Student: The target is an HTH asnC-type domain-containing protein.

Target sequence: MGLSEAAVRQRVQKLLDQGVMQIVAVTDPLTVGFRRQAMVGINVEGDLDPVADALTAMAECEYVVMTAGSFDLMVEIVCEDDDHLLDVINKRIRTLPGVRSTESFVYLKLKKQTYMWGTR

Starting binder: GPEVQYPPRETLSSAEYNSKLARARKMAEEGENAKLFEDGDKTMLFHRFPISGGYMVDINLFKDNVLEDYMYESDEDAEEEDLAFALELFEEFQ

Structure prediction before any mutation:
């Protein structure tokens, strides 16, 4: 087992054990206007304020939060579909002056629904 | 659950480490969503903030130019459980 590959699997398993990450099809086939949500971690070279201001001005950004860990900013993006989400990340966020890197966490609704699945 | 193995920790430059630690302290002093804990030479920021459909928990552990973080989604009513988990991580953090 390679260190990098094993380390990734161990981190994923920990998130699954803690209920933080779960890949589930949370589907309502009768829902019209399918939404896509993602959390995007952003690292910035230089001053955070101009980047945060630009993100706050985007209609697709629900929240812009400063963090002290592996990322400088975390943003929640809400889009119509996957193509819209990729466009926002790749063409509008990654192109902002000062953005050094991004990492995306696509939402699957991680709710107490896992609880209901465990009881079936 | 079974124990998860992590990759070896990497150190930050002192400039990066001190900058991140200073930001964590400022966030705890000014923000309603962040709490700072200190024990000797280690520091933890517990940052729990609302997102669509729940809360995000971001736990940052600082010691000797090492920054380790855990980030996950949580529920509105789980703050006490989240803090307890963070304090366990903090205690085990070398």
């Amino acid at each position: 087992m390679g260190l990098s590959e094993a380390a990734v699997r161990q981190r994923v398993q920990k998130l699954l054990d803690q209920g933080v990450m779960q890949i589930v099809a949370v589907t309502d086939p009768l829902t019209v206007g399918f939404r896509r949500q993602a959390m995007v971690g952003i690292n910035v070279e230089g001053d955070l304020d101009p980047v945060a201001d630009a993100l706050t001005a985007m209609a697709e950004c629900e929240y812009v939060v400063m963090t002290a860990g592996s990322f400088d900013l975390m943003v929640e993006i809400v889009c119509e579909d996957d193509d819209h989400l990729l466009d926002v990340i790749n063409k509008r966020i990654r192109t902002l002056p000062g953005v050094r890197s991004t990492e995306s966490f696509v939402y699957l609704k991680l709710k107490k629904q896992t609880y209901m699945w465990g009881t079936r | 659950g079974p124990e998860v193995q992590y990759p070896p920790r990497e150190t930050l430059s002192s400039a990066e480490y001190n900058s991140k630690l200073a930001r964590a302290r400022k966030m705890a002093e000014e923000g309603e969503n962040a709490k700072l804990f200190e024990d000797g030479d280690k520091t933890m920021l517990f940052h729990r903030f609302p997102i669509s459909g729940g809360y995000m928990v971001d736990i940052n552990l600082f010691k000797d130019n090492v920054l380790e973080d855990y980030m996950y989604e949580s529920d509105e009513d789980a703050e006490e459980e989240d803090l307890a988990f963070a304090l366990e991580l903090f205690e085990e953090f070398q």

Every structure and every effect on binding discussed here is computed, not measured.

Is the binder's P7S variant affinity-enhancing, affinity-reducing or neutral?

Tutor: P7S is predicted to be about neutral. The proline, in the binder's first strand, has no lasting contact with the target, and serine only grazes target S70. The pose shifts and binder Q5 and M71 meet target F105, but without a clear benefit, so the starting design remains the parent.

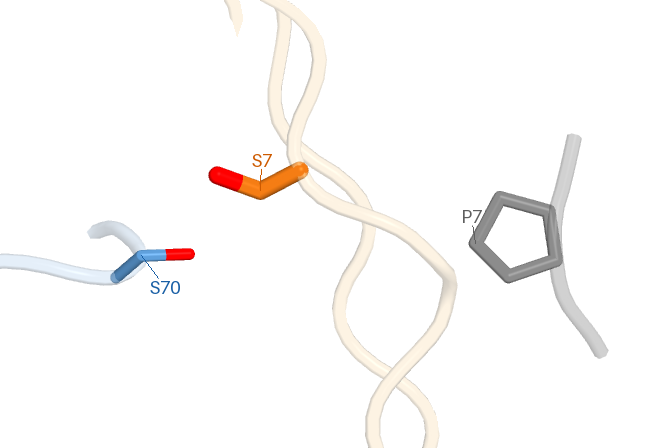
P7S near target S70, with the old binder overlaid on the new pose, the old side chain gray, the new one orange and the target's residues blue. These views use one predicted model apiece and draw its polar contacts as dashes; some don't hold up in repeat predictions, and the text doesn't count them.

Student: How does binding shift, if at all, with P8A?

Tutor: Predicted binding shifts upward, and this variant becomes the parent. The first-strand proline makes no steady contact, and alanine merely brushes target S70. However, the binder settles differently, bringing its Y6 and M71 against target F105. The benefit may be indirect, since removing a proline relaxes a constraint on the backbone.

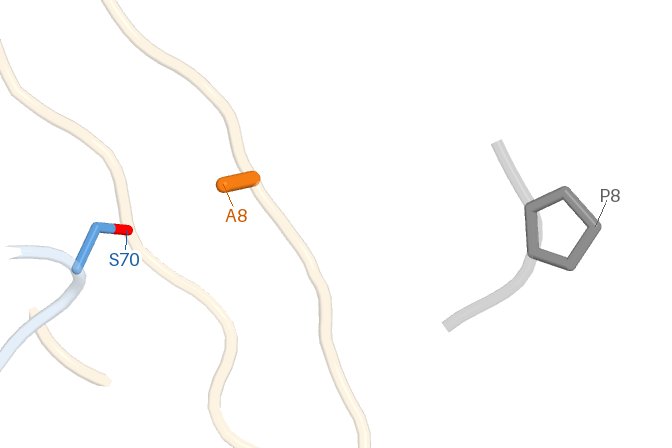
P8A beside target S70, with the old binder overlaid on the new pose.

Student: Does Q5L reduce the binder's hold on the target?

Tutor: No, the modelled hold is essentially unaffected. The first-strand glutamine has no stable partner, whereas leucine rests against target V24 in an altered pose. This added hydrophobic contact brings no clear gain, and the parent stays.

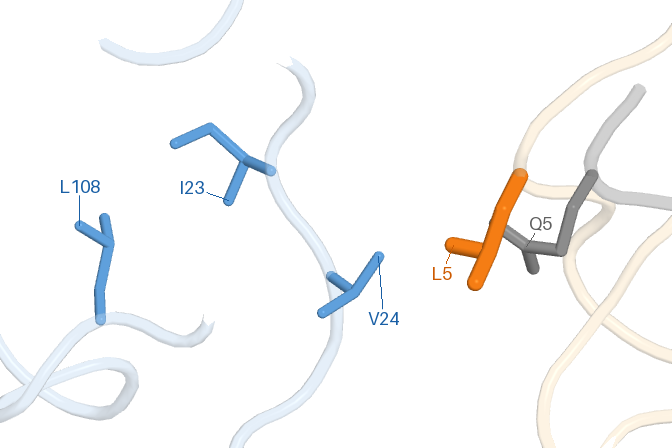
Q5L with target I23, V24 and L108.

Student: How would you classify D69N?

Tutor: As strongly affinity-reducing in the prediction, so it is not kept. In the fifth strand, binder D69 lies against target G69 and S70, hydrogen bonding to the serine's backbone and side chain. Here asparagine only skims S70. Binder Y6 also loses target F105, and binder R23 loses target A68. In this parent, the swap seems to loosen the fit around the target loop.

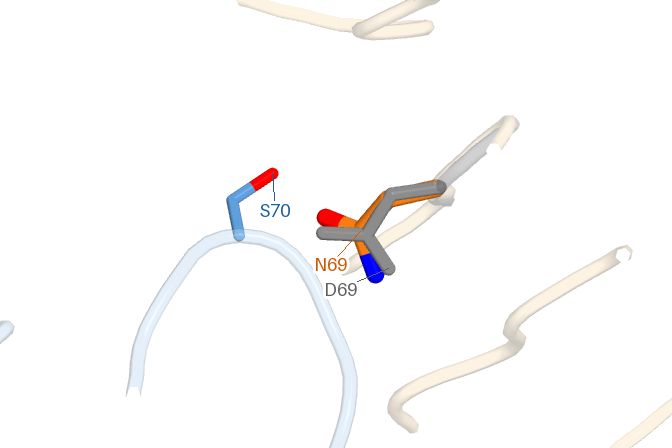
D69N and target S70, with the old binder superimposed on the new pose.

Student: Which way does binding move with R23Q/D58S/E73R?

Tutor: Sharply downward, by the prediction, and the parent stays. Binder R23, in the first helix, lies along target M66 and A68, hydrogen bonds to the backbone of T67 and forms a salt bridge with D72. Glutamine retains just a faint touch on M66. Binder position 58 gives up light contact with the target's T67 to G69, while position 73 still grazes target Y107 but no longer K109. The pose moves too. Losing the arginine is a plausible cause, though these mutations are not separated.

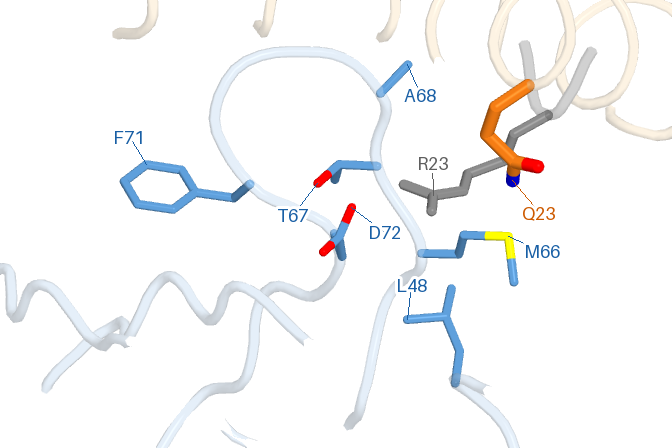
R23Q with target M66, T67, A68 and D72.

Student: Does R23Y alone weaken the hold?

Tutor: Yes, the predicted hold is greatly reduced, and the mutation is dropped. No reliable bound arrangement emerges, so tyrosine's contacts cannot be described. It lacks the positive charge that pairs with target D72, which suggests that bulk alone cannot replace arginine here.

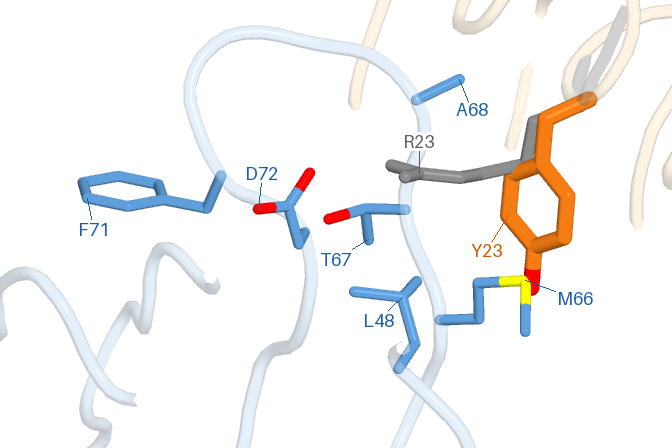
R23Y placed on the earlier design's pose, with target M66, T67, A68 and D72.

Student: Is N60V/D69N enhancing, reducing or neutral?

Tutor: It is predicted to enhance affinity, and both mutations enter the parent. In the fourth strand, binder N60 contacts target G69, while valine reaches A68 as well. Binder N69 keeps the aspartate's packing and its hydrogen bonds to target S70. As the pose shifts, binder S52 gains a backbone hydrogen bond to target E76, and binder I51 leaves target Y63.

D69N alone does much worse on the same parent, so its effect depends on its neighbour. Valine may seat the target loop so that asparagine can bond to it, although N60V is not tried alone.

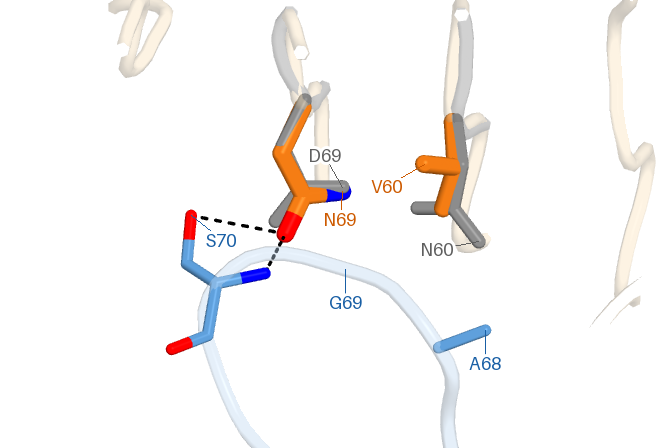
N60V/D69N with target A68, G69 and S70, the old binder overlaid on the new pose.

Student: What happens to binding with P2I?

Tutor: Computed binding shifts downward, so proline stays. Neither residue engages the target from this loop at the binder's N-terminus, and binder E73 actually gains contact with target Y107. The contacts do not explain the loss.

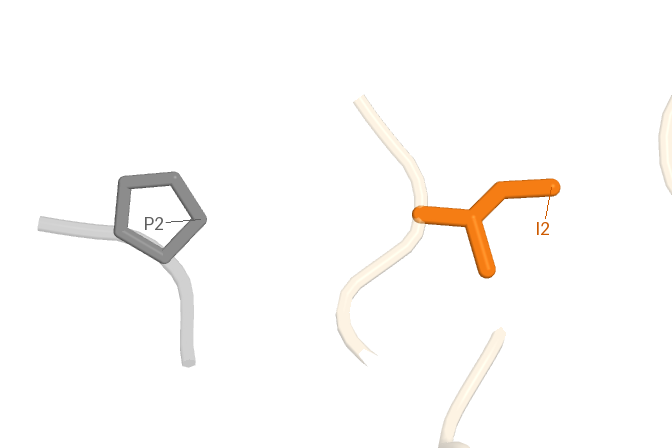
P2I, with the old binder overlaid on the new pose and no target residue close enough to draw.

Student: Does Q5L/E30A/M71I loosen the hold?

Tutor: No, the modelled hold becomes firmer, and all three are carried forward. In the fifth strand, binder M71 sits against target F71, M74 and F105; isoleucine keeps the first two. Binder position 5 loses a slight touch on target F105, and position 30, in the first helix, makes no steady contact either way. The pose adjusts, and binder E73 meets target Y107. A more rigid, branched side chain may suit the hydrophobic patch, but no single mutation can take the credit.

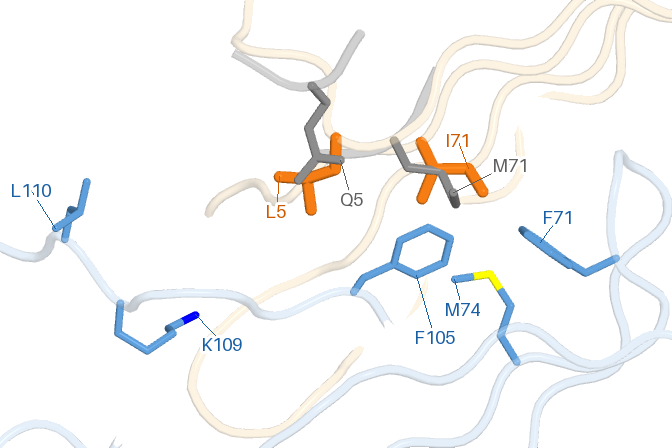
M71I and Q5L with target F71, M74, F105, K109 and L110.

Student: Which class does L67S fall into?

Tutor: Affinity-reducing, according to the prediction, so leucine is retained. From the fifth strand it covers target G69, a contact that serine loses. Binder E10 also loses its hydrogen bond to target S70, and binder N69 its packing there. Glycine leaves the target backbone exposed, and a sizeable nonpolar side chain probably fits over it better than a small polar one.

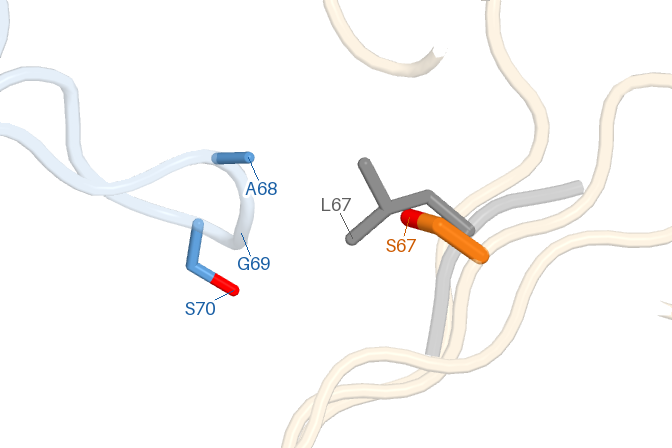
L67S with target A68, G69 and S70.

Student: Does binding shift with S52T?

Tutor: Not appreciably in the model, and the parent is unchanged. This binder loop residue hydrogen bonds to target E76 through backbone and side chain, and threonine, which also has a hydroxyl, does the same. Target F105 meanwhile exchanges binder Y6 for binder I71.

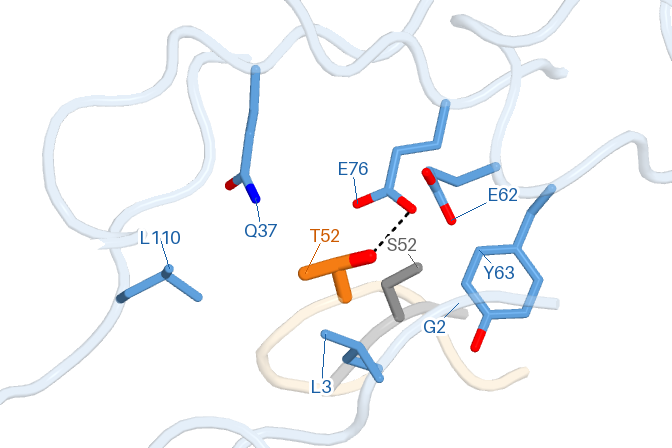
S52T with target Q37, E62, Y63 and E76.

Student: Is the hold reduced by R23H/M27W/D58Q?

Tutor: Yes, the expected hold is far weaker, and the variant is set aside. In the parent, R23 bonds to target T67 and D72, its helix neighbour M27 lies on target M66 and T67, and binder D58 lightly touches target T67 and M74. The variant cannot be placed on the target with confidence. This fits the other replacements of R23, though the bulky tryptophan or the glutamine could contribute.

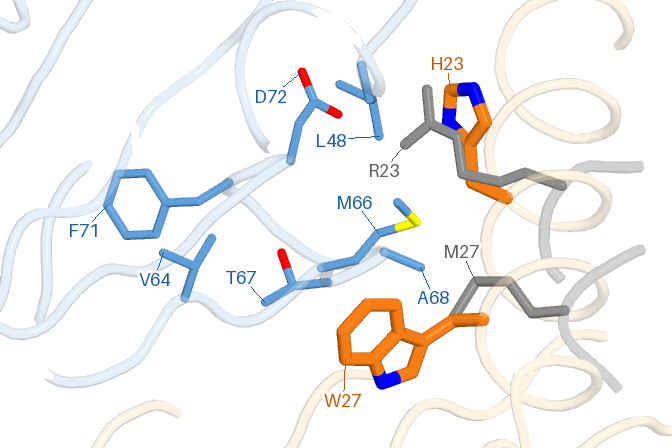
R23H and M27W with target M66, T67, A68 and D72.

Student: How do you classify S52T/Y55V?

Tutor: As roughly neutral for predicted affinity, so neither is adopted. Threonine again preserves the bonds to target E76, and binder position 55, in the fourth strand, has no persistent contact as tyrosine or valine. Binder P50 picks up target Y63 without evident benefit.

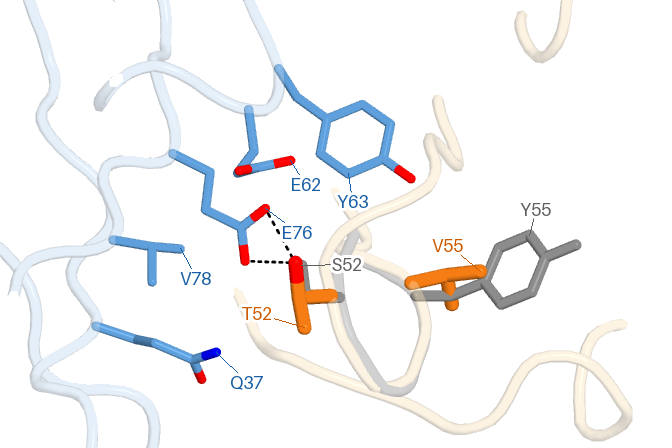
S52T/Y55V with target Q37, E62, Y63, E76 and V78.

Student: Does E29A move binding either way?

Tutor: Predicted binding stays about level, and so the parent stands. Neither glutamate nor alanine engages the target from this first-helix position, which probably explains why the charge is dispensable.

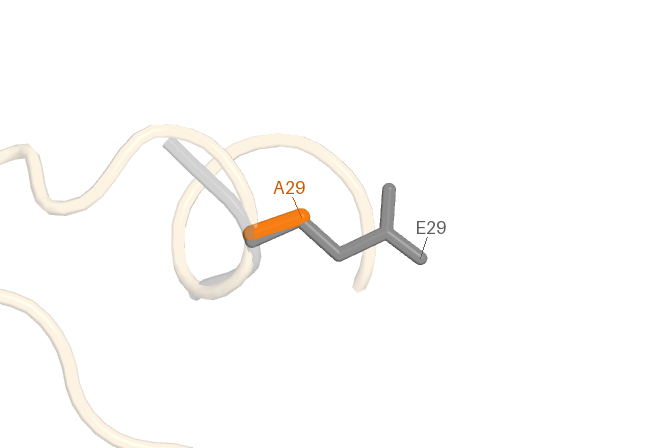
E29A, with no target residue near enough to show.

Student: Does G1S/A22S cost the binder any of its hold?

Tutor: No, the computed hold is much the same. Binder position 1 is at the chain's tip and position 22 in the first helix, and neither has a steady target partner before or after. The serines are not kept.

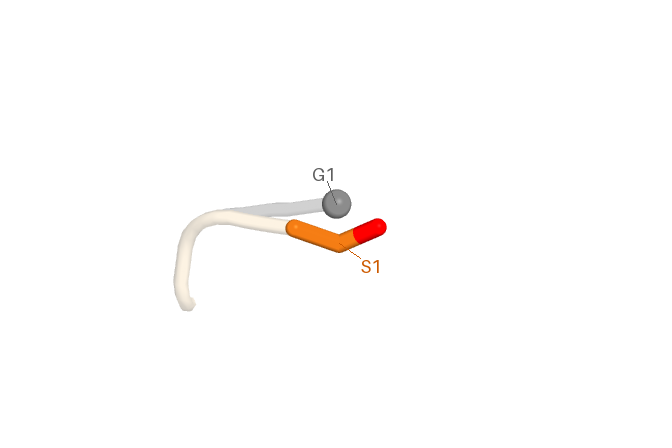
G1S, with no target residue within drawing range.

Student: Does K20M/L67S/N69L count as enhancing, reducing or neutral?

Tutor: It is predicted to reduce affinity severely, leaving the parent in place. Binder K20, in the first helix, normally hydrogen bonds to the backbone of target G69 and forms a salt bridge with D72. Binder L67 covers that glycine, and binder N69 bonds to target S70. The variant has no trustworthy pose, but methionine and leucine side chains cannot supply those polar bonds, and L67S is unfavorable alone. Each mutation's share is unknown.

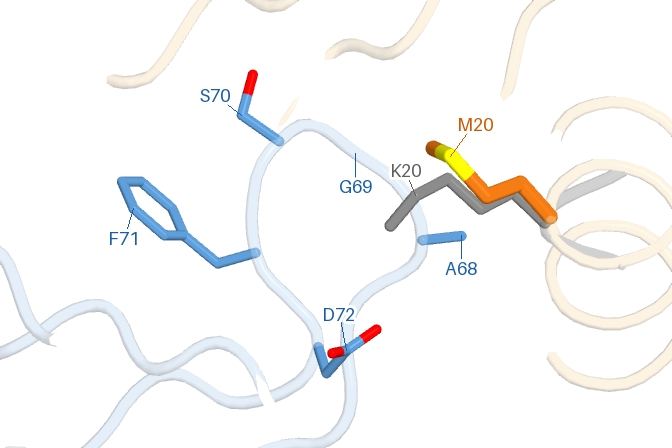
K20M placed on the earlier design's pose, with target A68, G69, S70, F71 and D72.

Student: How does binding respond to K26R/S52T?

Tutor: It hardly shifts in the prediction, and neither mutation is retained. Binder position 26, in the first helix, finds no regular partner as lysine or arginine. Threonine maintains the bonds to target E76, while binder E73 slips off target Y107 at no clear cost.

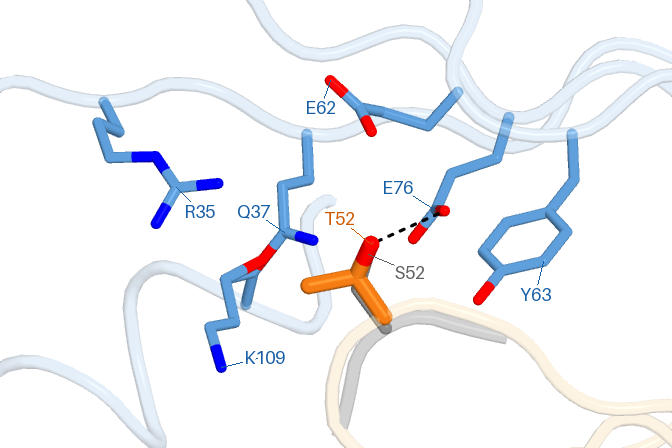
S52T with target R35, Q37, E62, Y63, E76 and K109.

Student: Which design is best overall?

Tutor: The one carrying Q5L/P8A/E30A/N60V/D69N/M71I. It is predicted to bind far better than the start, with a confidently modelled interface.

Its sequence: GPEVLYPARETLSSAEYNSKLARARKMAEAGENAKLFEDGDKTMLFHRFPISGGYMVDIVLFKDNVLENYIYESDEDAEEEDLAFALELFEEFQ

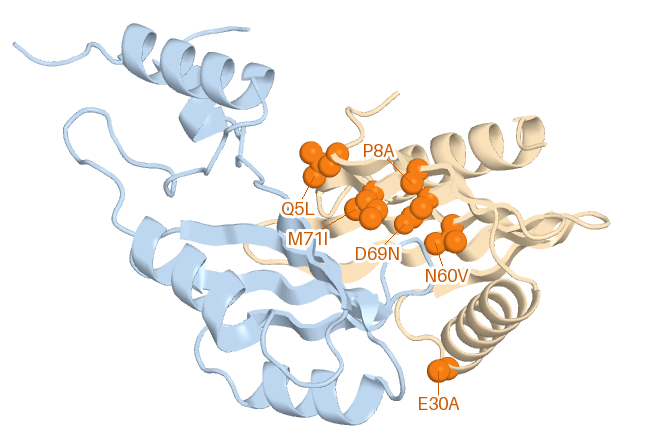
The whole final complex, with the target pale blue, the binder pale orange and side chains that differ from the start as orange spheres.

Student: What does this target want from a binder?

Tutor: The predictions favor a close fit around the target's M66 to D72 stretch. On the binder's helix, that means positive K20 and R23 pairing with target D72 and bonding to the loop backbone, with M27 against target M66 and T67. On the binder's sheet, they favor nonpolar V60 and L67 over target G69, and a hydrogen-bonding residue at 69 for target S70, with asparagine favored only alongside V60.

Around that core, binder I71 and Y6 cover the patch formed by target F71, M74 and F105, while binder F49, I51 and M56 meet target V65, Y107 and M39, respectively. Serine or threonine at binder position 52 serves target E76, and alanine is preferred to proline at position 8.

The predictions argue against replacing binder R23, putting serine at 67, or stripping the polar groups from 20 and 69 along with it. Mutations away from the interface mostly change little, though P2I shows that they can still carry a cost.